The target is a DUF1858 domain-containing protein: MEVVMDNIIDVSIPVAEVVDKHPEVLEILVELGFKPLANPLMRNTVGRKVSLKQGSKLAGTPMDKIVRTLEANGYEVIGLD

The starting design is a 77-residue minibinder: RKIFELVKKIDKNDPDFEEHMVEVFTYLIDELFENDGDDSEVSDEIYEAARILWRIFGDGYNEEKLEKFKKLVEKVQ

Co-folded model of the target and the binder:
Amino acid sequence: MEVVMDNIIDVSIPVAEVVDKHPEVLEILVELGFKPLANPLMRNTVGRKVSLKQGSKLAGTPMDKIVRTLEANGYEVIGLD
Amino acid sequence: RKIFELVKKIDKNDPDFEEHMVEVFTYLIDELFENDGDDSEVSDEIYEAARILWRIFGDGYNEEKLEKFKKLVEKVQ
Repeated sequence: MEVVMDNIIDVSIPVAEVVDKHPEVLEILVELGFKPLANPLMRNTVGRKVSLKQGSKLAGTPMDKIVRTLEANGYEVIGLD
Repeated sequence: RKIFELVKKIDKNDPDFEEHMVEVFTYLIDELFENDGDDSEVSDEIYEAARILWRIFGDGYNEEKLEKFKKLVEKVQ
């Protein structure tokens, strides 16, 4: 049995997968403009198709703000390139 | 065009309103990112329509947002 213990967030994978691995990140993302993810229907449909990078464009939140906020909360951000 | 037909089903008084909105949103997402985000041919109207739906699901619906969304989709057709 293994619990996900890493602090790595990949911005290139579906955002719902990020939340699955790091359930506590959901509240952070909602405050960053990802409020639709609080709706389970939206999270399990749109959130399975859209990465954090793509969602930055939809939410209108600059990617560098997302990265800085996640880093301030102790996460390492990958997938930017 | 399928997006136009899907949008015609949207009615705020329909008990299936949210289901129809999700269906349209999923279609728009597929259009936006079908080519792994490599295609810059996606119209500004489609991007803006998707952003309006994002705000509806995040901040809540109002008639102004829905009307603007429908006008944007209609112009793409």

The site is a largely hydrophobic surface formed by target F34, P36, L41, M42, V46, V50 and L58, with target K35, K49 and K57 adding positive charge. The binder meets it with helices 2 and 3. Residues belong to the binder unless labelled as the target's. Every structure and binding effect described here is a computed prediction, not a measurement. Each variant is made from, and compared with, the working design, meaning the best so far.

Variant 1 combines R51Y, G58A and D59L in helix 3, where R51 rests on target L58, G58 grazes target K35 and P36, and D59 forms a salt bridge with target K35. The modelled interaction gets weaker. A58 contacts target P36, but Y51 hardly reaches target L58 and the bridge disappears; either loss could be responsible.

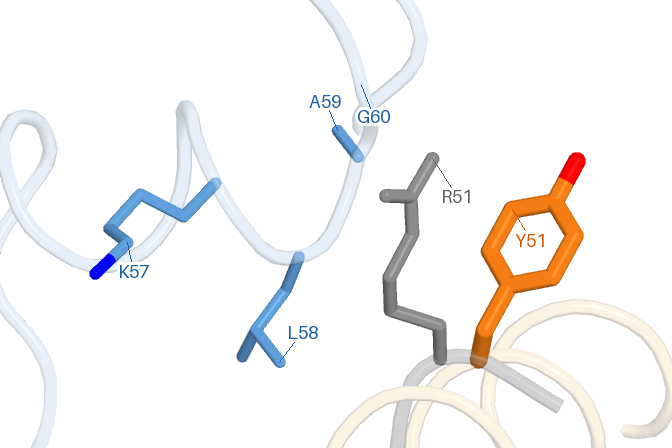
R51Y near target K57 and L58, with the old side chain gray, the new one orange and target residues blue. Dashes in these pictures mark polar contacts in a single prediction; the text counts only contacts that most of the models share.

Variant 2 makes F33S, R51Q and F57I. F33 in helix 2 touches target Q54, R51 target L58, and F57 in helix 3 target P36 and M42. Predicted affinity hardly changes. S33 nearly loses contact, but I57 keeps both partners and Q51 adds a hydrogen bond to target K57's backbone, perhaps compensating.

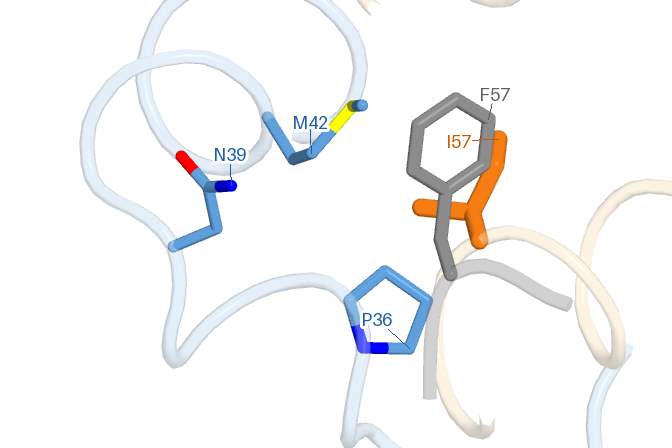
F57I near target P36, N39 and M42.

Variant 3 carries E18D, L32E and F33R in helix 2. E18 hydrogen-bonds to target N39 and touches target L41, L32 grazes target L58, and F33 meets target Q54. These substitutions are expected to reduce affinity. The shorter D18 loses the hydrogen bond and E32 has no stable partner. R33 bonds to target K49's backbone, but its charge may be unwelcome beside lysine.

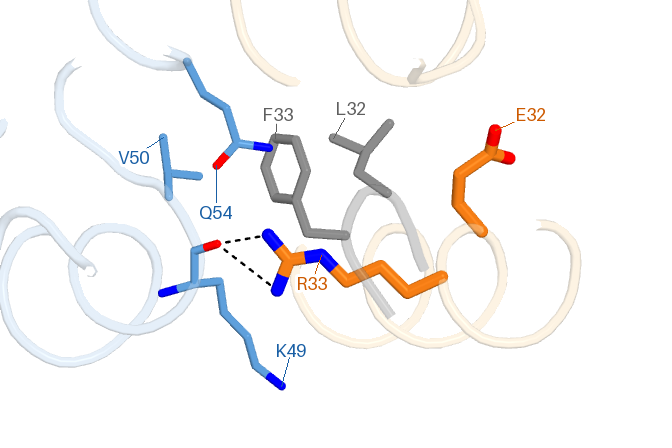
F33R and L32E near target K49, V50 and Q54, with the old binder overlaid on the new pose.

Variant 4 joins E18D, F25H, L32M and D59Q. F25 in helix 2 lies against target M42 and V46; E18, L32 and D59 face target N39, L58 and K35, respectively. The modelled interaction weakens. M32 settles against target L58, but H25 keeps only target V46. Losing that hydrophobic coverage, the hydrogen bond and the bridge probably outweighs the gain.

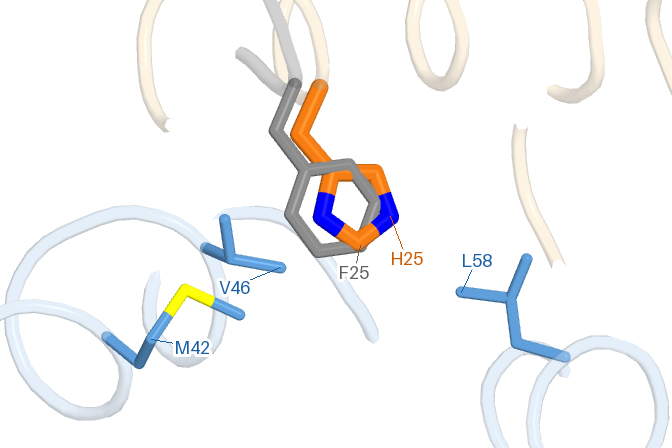
F25H near target M42, V46 and L58.

Variant 5 makes V22A, T26I, D36P and K65A. In helix 2, V22 touches target L41 and T45, and T26 target K49; the others lack stable contacts. Expected affinity stays about level. A22 shifts to target M42 while I26 picks up target T45, suggesting an even exchange.

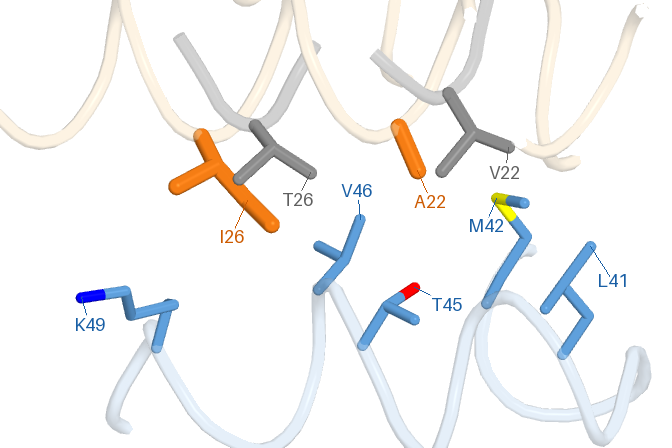
V22A and T26I near target M42, T45 and K49.

Variant 6 introduces V22W, T26E, D30H and A50G. V22 covers target L41 and T45, T26 touches target K49, D30 forms a salt bridge with that lysine, and A50 in helix 3 grazes target L58. The result is a weaker modelled interaction. W22 adds target M42 and V46, but apparently cannot repay the loss of the bridge and of E18's hydrogen bond.

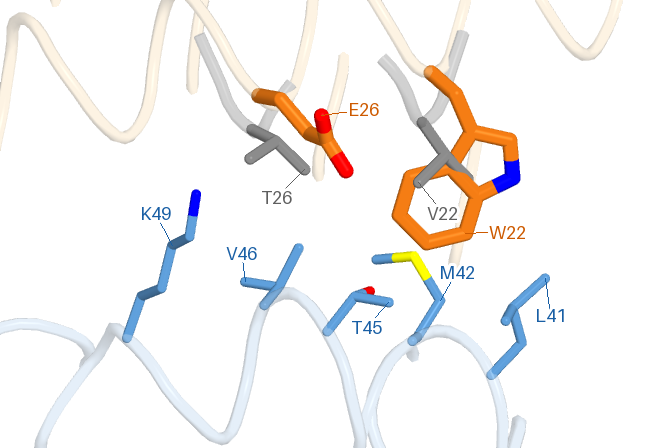
V22W and T26E near target L41, T45 and K49.

Variant 7 tries V22L, T26Y, A50F and R51Q. The first pair of positions spans target L41, T45 and K49; the second faces target L58. Predicted affinity falls. Y26 bonds to target T45's backbone and F50 meets target L58, but W54 loses that leucine and E18 its hydrogen bond. The added bulk may displace useful neighbours.

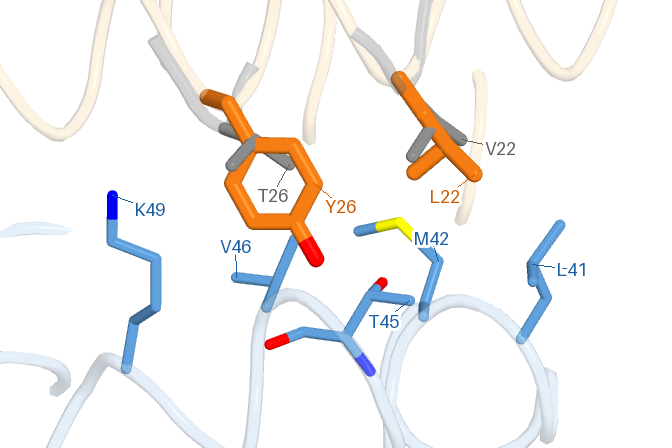
V22L and T26Y near target L41, T45 and K49.

Variant 8 contains V22I, Y47Q, G58R and D59I. V22 touches target L41 and T45, Y47 in helix 3 leans on target K57, and G58 and D59 sit by target K35. The modelled interaction gets weaker. I22 reaches target M42 and R58 target G33 and P36, but Q47 and I59 disengage. The broken salt bridge is a plausible cost.

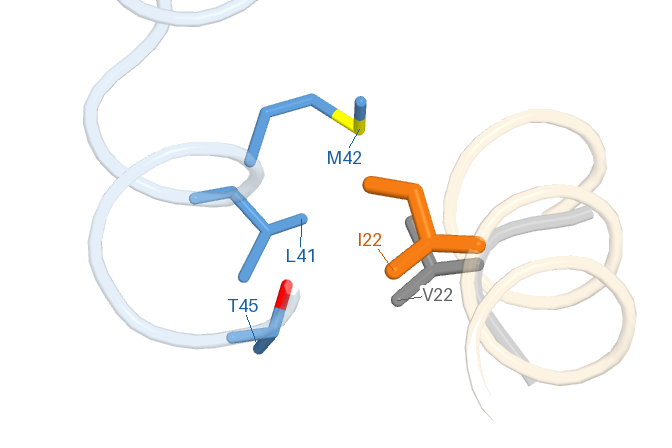
V22I near target L41, M42 and T45.

Variant 9 makes E18R, I29L, F33Y and R51Q. I29 in helix 2 touches target K49 and V50; E18, F33 and R51 meet target N39, Q54 and L58, respectively. Little change in affinity is expected. R18 disengages, possibly offset by L29 reaching target V46, Y33 reaching target V50, and Q51 bonding to target K57's backbone.

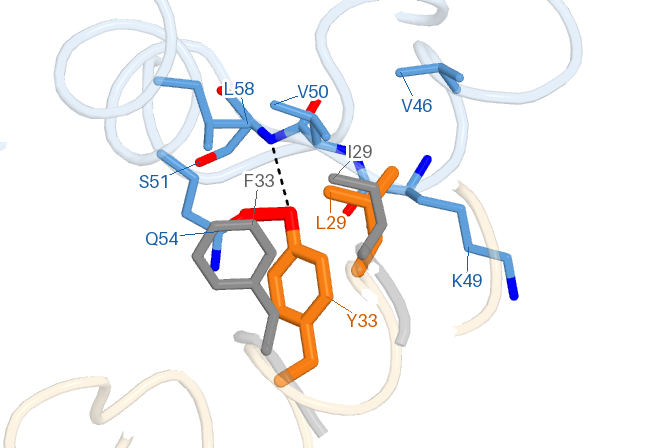
I29L and F33Y near target V46, V50 and Q54.

Variant 10 combines F25P, A50Q and F57E. F25 covers target M42 and V46, A50 grazes target L58, and F57 covers target P36 and M42. The modelled interaction becomes far weaker, and the binder cannot be placed reliably. Proline probably disrupts helix 2, while the polar replacements may suit the hydrophobic surface poorly.

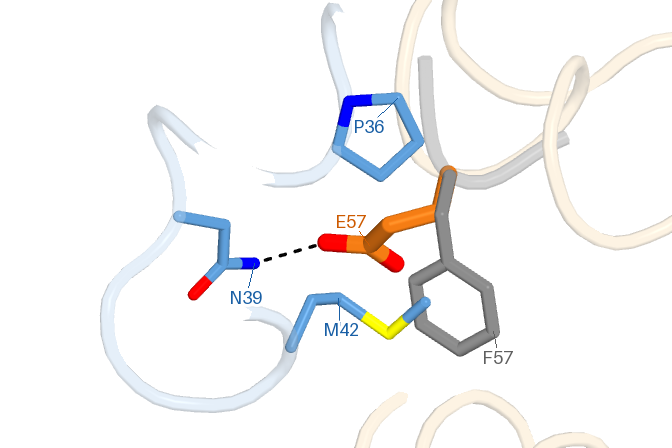
F57E with target P36, N39 and M42.

Variant 11 introduces T26W, G58Y and D59Y. T26 touches target K49, G58 grazes target K35 and P36, and D59 pairs with target K35. The set is expected to reduce affinity. W26 adds target T45, and Y58 lies across target G33, K35 and P36 with a backbone hydrogen bond. These gains seemingly fail to replace the salt bridge, which is again lost.

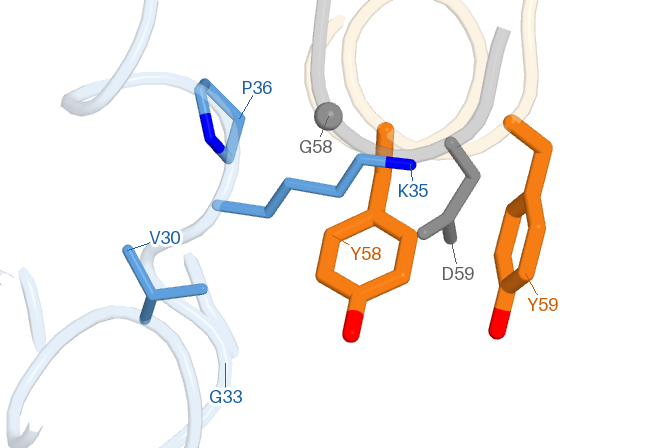
G58Y and D59Y near target G33, K35 and P36.

Variant 12 makes K2R, F57A and E64K. Only F57 has steady partners, target P36 and M42. The modelled interaction is essentially unchanged. A57 keeps both, suggesting that the ring is dispensable.

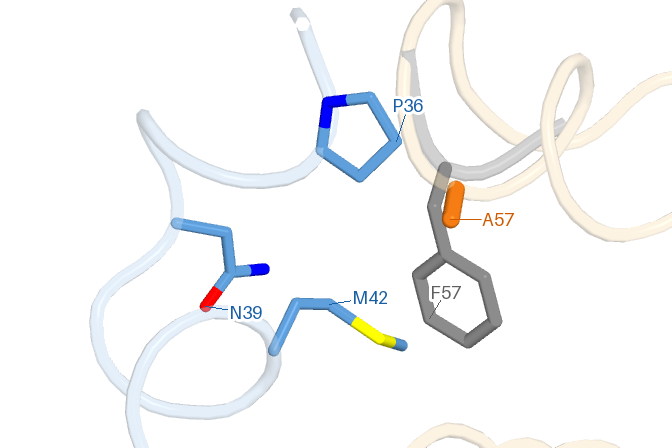
F57A near target P36, N39 and M42.

Variant 13, still built on the starting design, carries M21L, T26I and Y47L. M21 in helix 2 has no stable partner, T26 touches target K49, and Y47 target K57. The modelled interaction gets stronger, and all three substitutions enter the working design. L21 remains unengaged and L47 only brushes target K57, but I26 adds target V46. That hydrophobic contact may help, although T26I brought no net gain in variant 5.

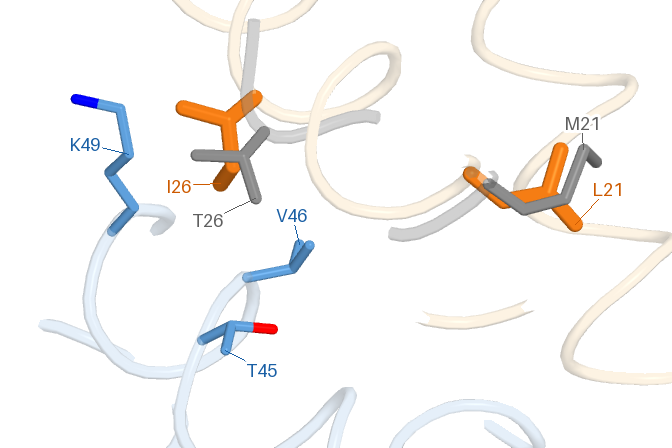
T26I and M21L with target T45, V46 and K49.

Variant 14 tries E18D, N35D and E64K. Only E18 engages the site, at target N39 and L41. Predicted affinity holds about steady, and the substitutions are not kept. D18 loses the hydrogen bond, which therefore seems inessential here.

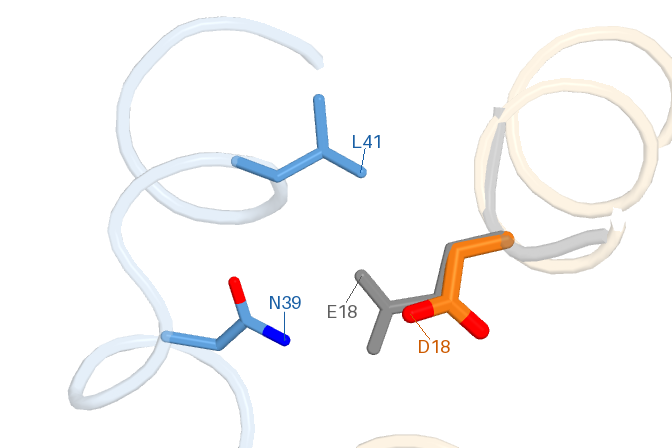
E18D near target N39 and L41.

Variant 15 makes F25M, E67K and V76I. F25 touches target M42 and V46; the other two, in helix 4, lack stable contacts. The combination is expected to enhance affinity and joins the working design. M25 keeps both partners and W54 gains target L37 and M42, although D59's bridge drops out. Flexible methionine may let the surfaces settle together, but its effect is not isolated.

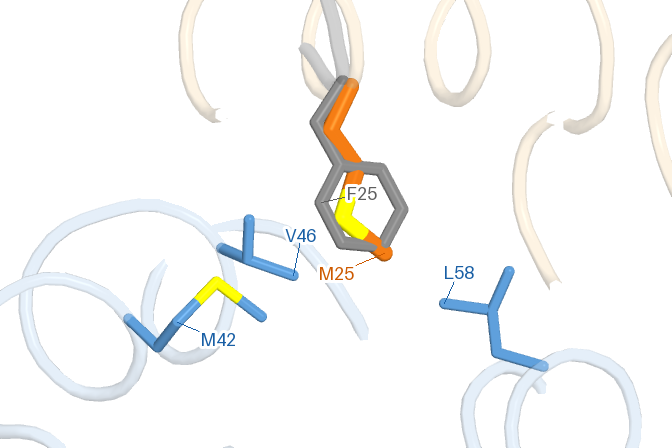
F25M near target M42, V46 and L58.

Variant 16 combines I29M, L32K and L47F. I29 now contacts target V46, V50 and L58, L32 grazes target L58, and L47 rests on target K57. Predicted affinity drops sharply. F47 adds target L58, but K32 disengages and M29 keeps only target V50, suggesting a poorly filled hydrophobic patch.

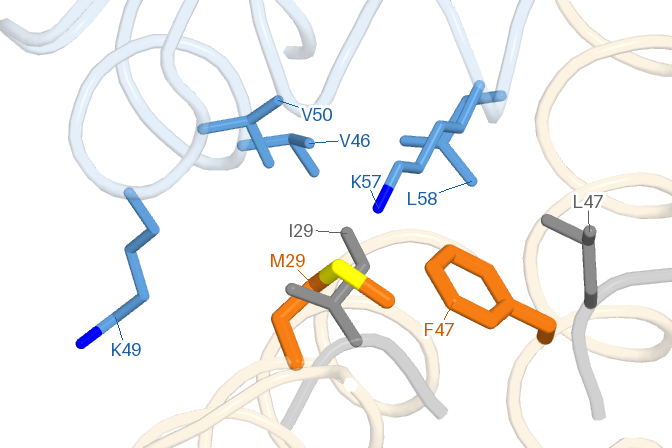
I29M and L47F near target V50, K57 and L58.

Variant 17 introduces I26F, F33R and D36N. I26 touches target V46 and K49, F33 now touches target V50, Q54 and K57, and loop residue D36 has no stable partner. The modelled interaction gets much weaker. F26 adds target T45, while M25 and I29 each lose hydrophobic contact. R33 bonds to target K49's backbone but brings like charges together, so repulsion and crowding may both contribute.

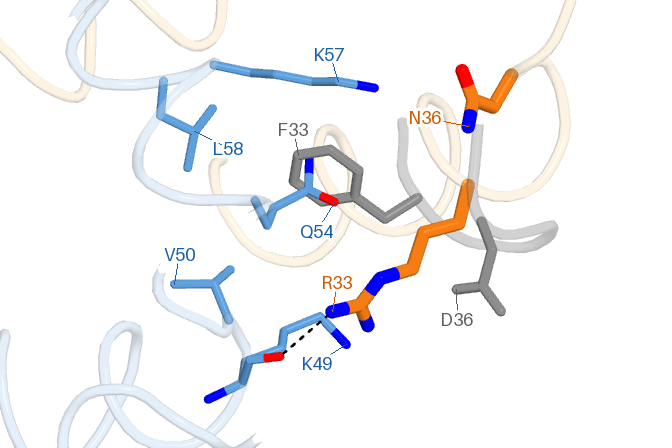
F33R and D36N near target K49, Q54 and K57.

Variant 18 makes E18A, I29F and R51K. E18 bonds to target N39, I29 covers target V46, V50 and L58, and R51 touches target L58 while bonding to target K57's backbone. A large reduction in affinity is expected. Both hydrogen bonds vanish. F29 keeps its partners, but I26 loses target V46, perhaps pushed aside by the ring.

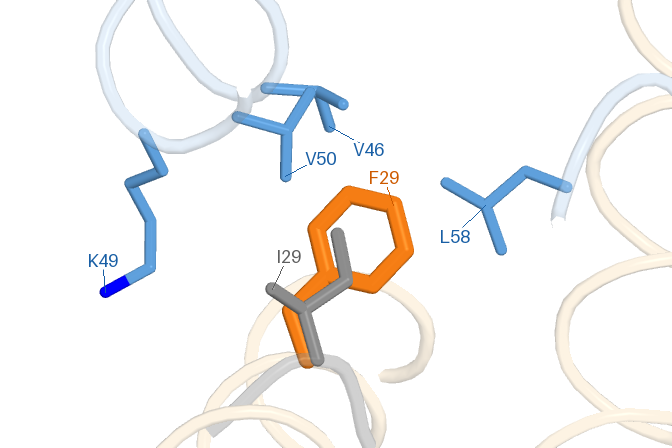
I29F near target V46, V50 and L58.

Variant 19 carries R1S, E18D, V22A and F57A. R1 has no stable partner, E18 bonds to target N39, V22 touches target L41 and T45, and F57 target P36 and M42. The modelled interaction strengthens, and all four substitutions are kept. D18 holds the hydrogen bond, D18, L21, A22 and A57 gather around target M42, and D59's bridge returns. Smaller side chains may jointly allow a closer fit, since E18D, V22A and F57A gave no net gain in separate earlier variants.

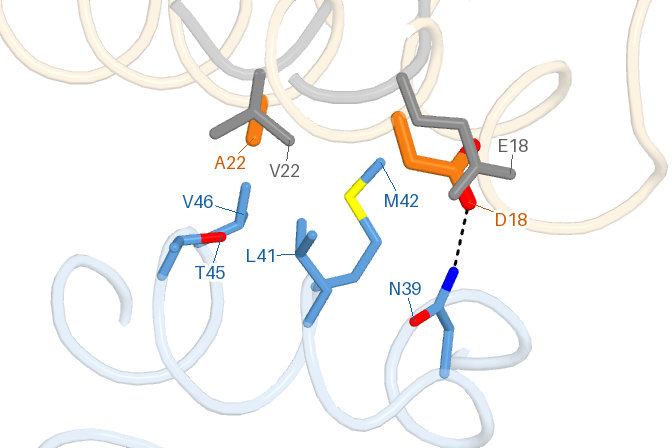
V22A and E18D near target N39, L41 and M42.

Variant 19 is the best design overall, with a confidently predicted interface and a far stronger modelled interaction than the start. It carries R1S, E18D, M21L, V22A, F25M, T26I, Y47L, F57A, E67K and V76I.

Its sequence is: SKIFELVKKIDKNDPDFDEHLAEVMIYLIDELFENDGDDSEVSDEILEAARILWRIAGDGYNEEKLKKFKKLVEKIQ

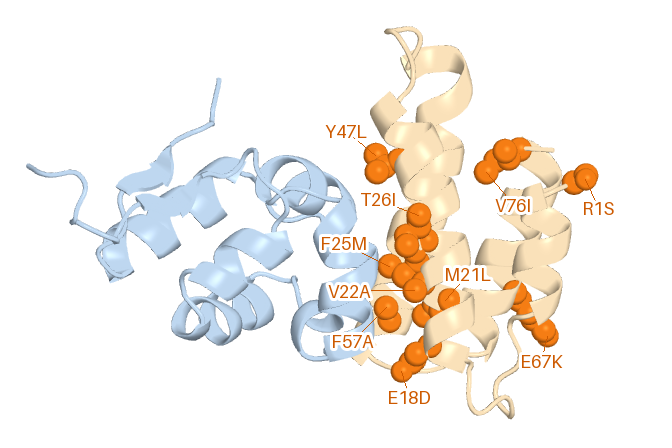
The final complex, with the target pale blue, the binder pale orange and side chains that differ from the start as orange spheres.

Because substitutions always come in groups, the preferences of single positions are inferences. The predictions favor a medium-sized, nonaromatic hydrophobic face on helix 2, with M25, I26 and I29 covering target V46, V50 and L58. Around target M42 they favor L21 with compact residues used together: A22, A57 and D18, which also bonds to target N39. On helix 3, W54 spans target F34, P36, L58 and A59 and bonds to target G33's backbone, though no variant tests its replacement. L47 and R51 meet target K57, while the acidic D30 and D59 complement target K49 and K35.

The predictions disfavor variants with aromatic rings at binder positions 26 or 29, anything larger than valine at 22, proline or histidine at 25, charge at 32, or arginine at 33. They also disfavor those replacing A50, G58, D30 or D59. Overall, they favor a snug hydrophobic fit with acids facing the target's lysines over extra contact gained through bulk.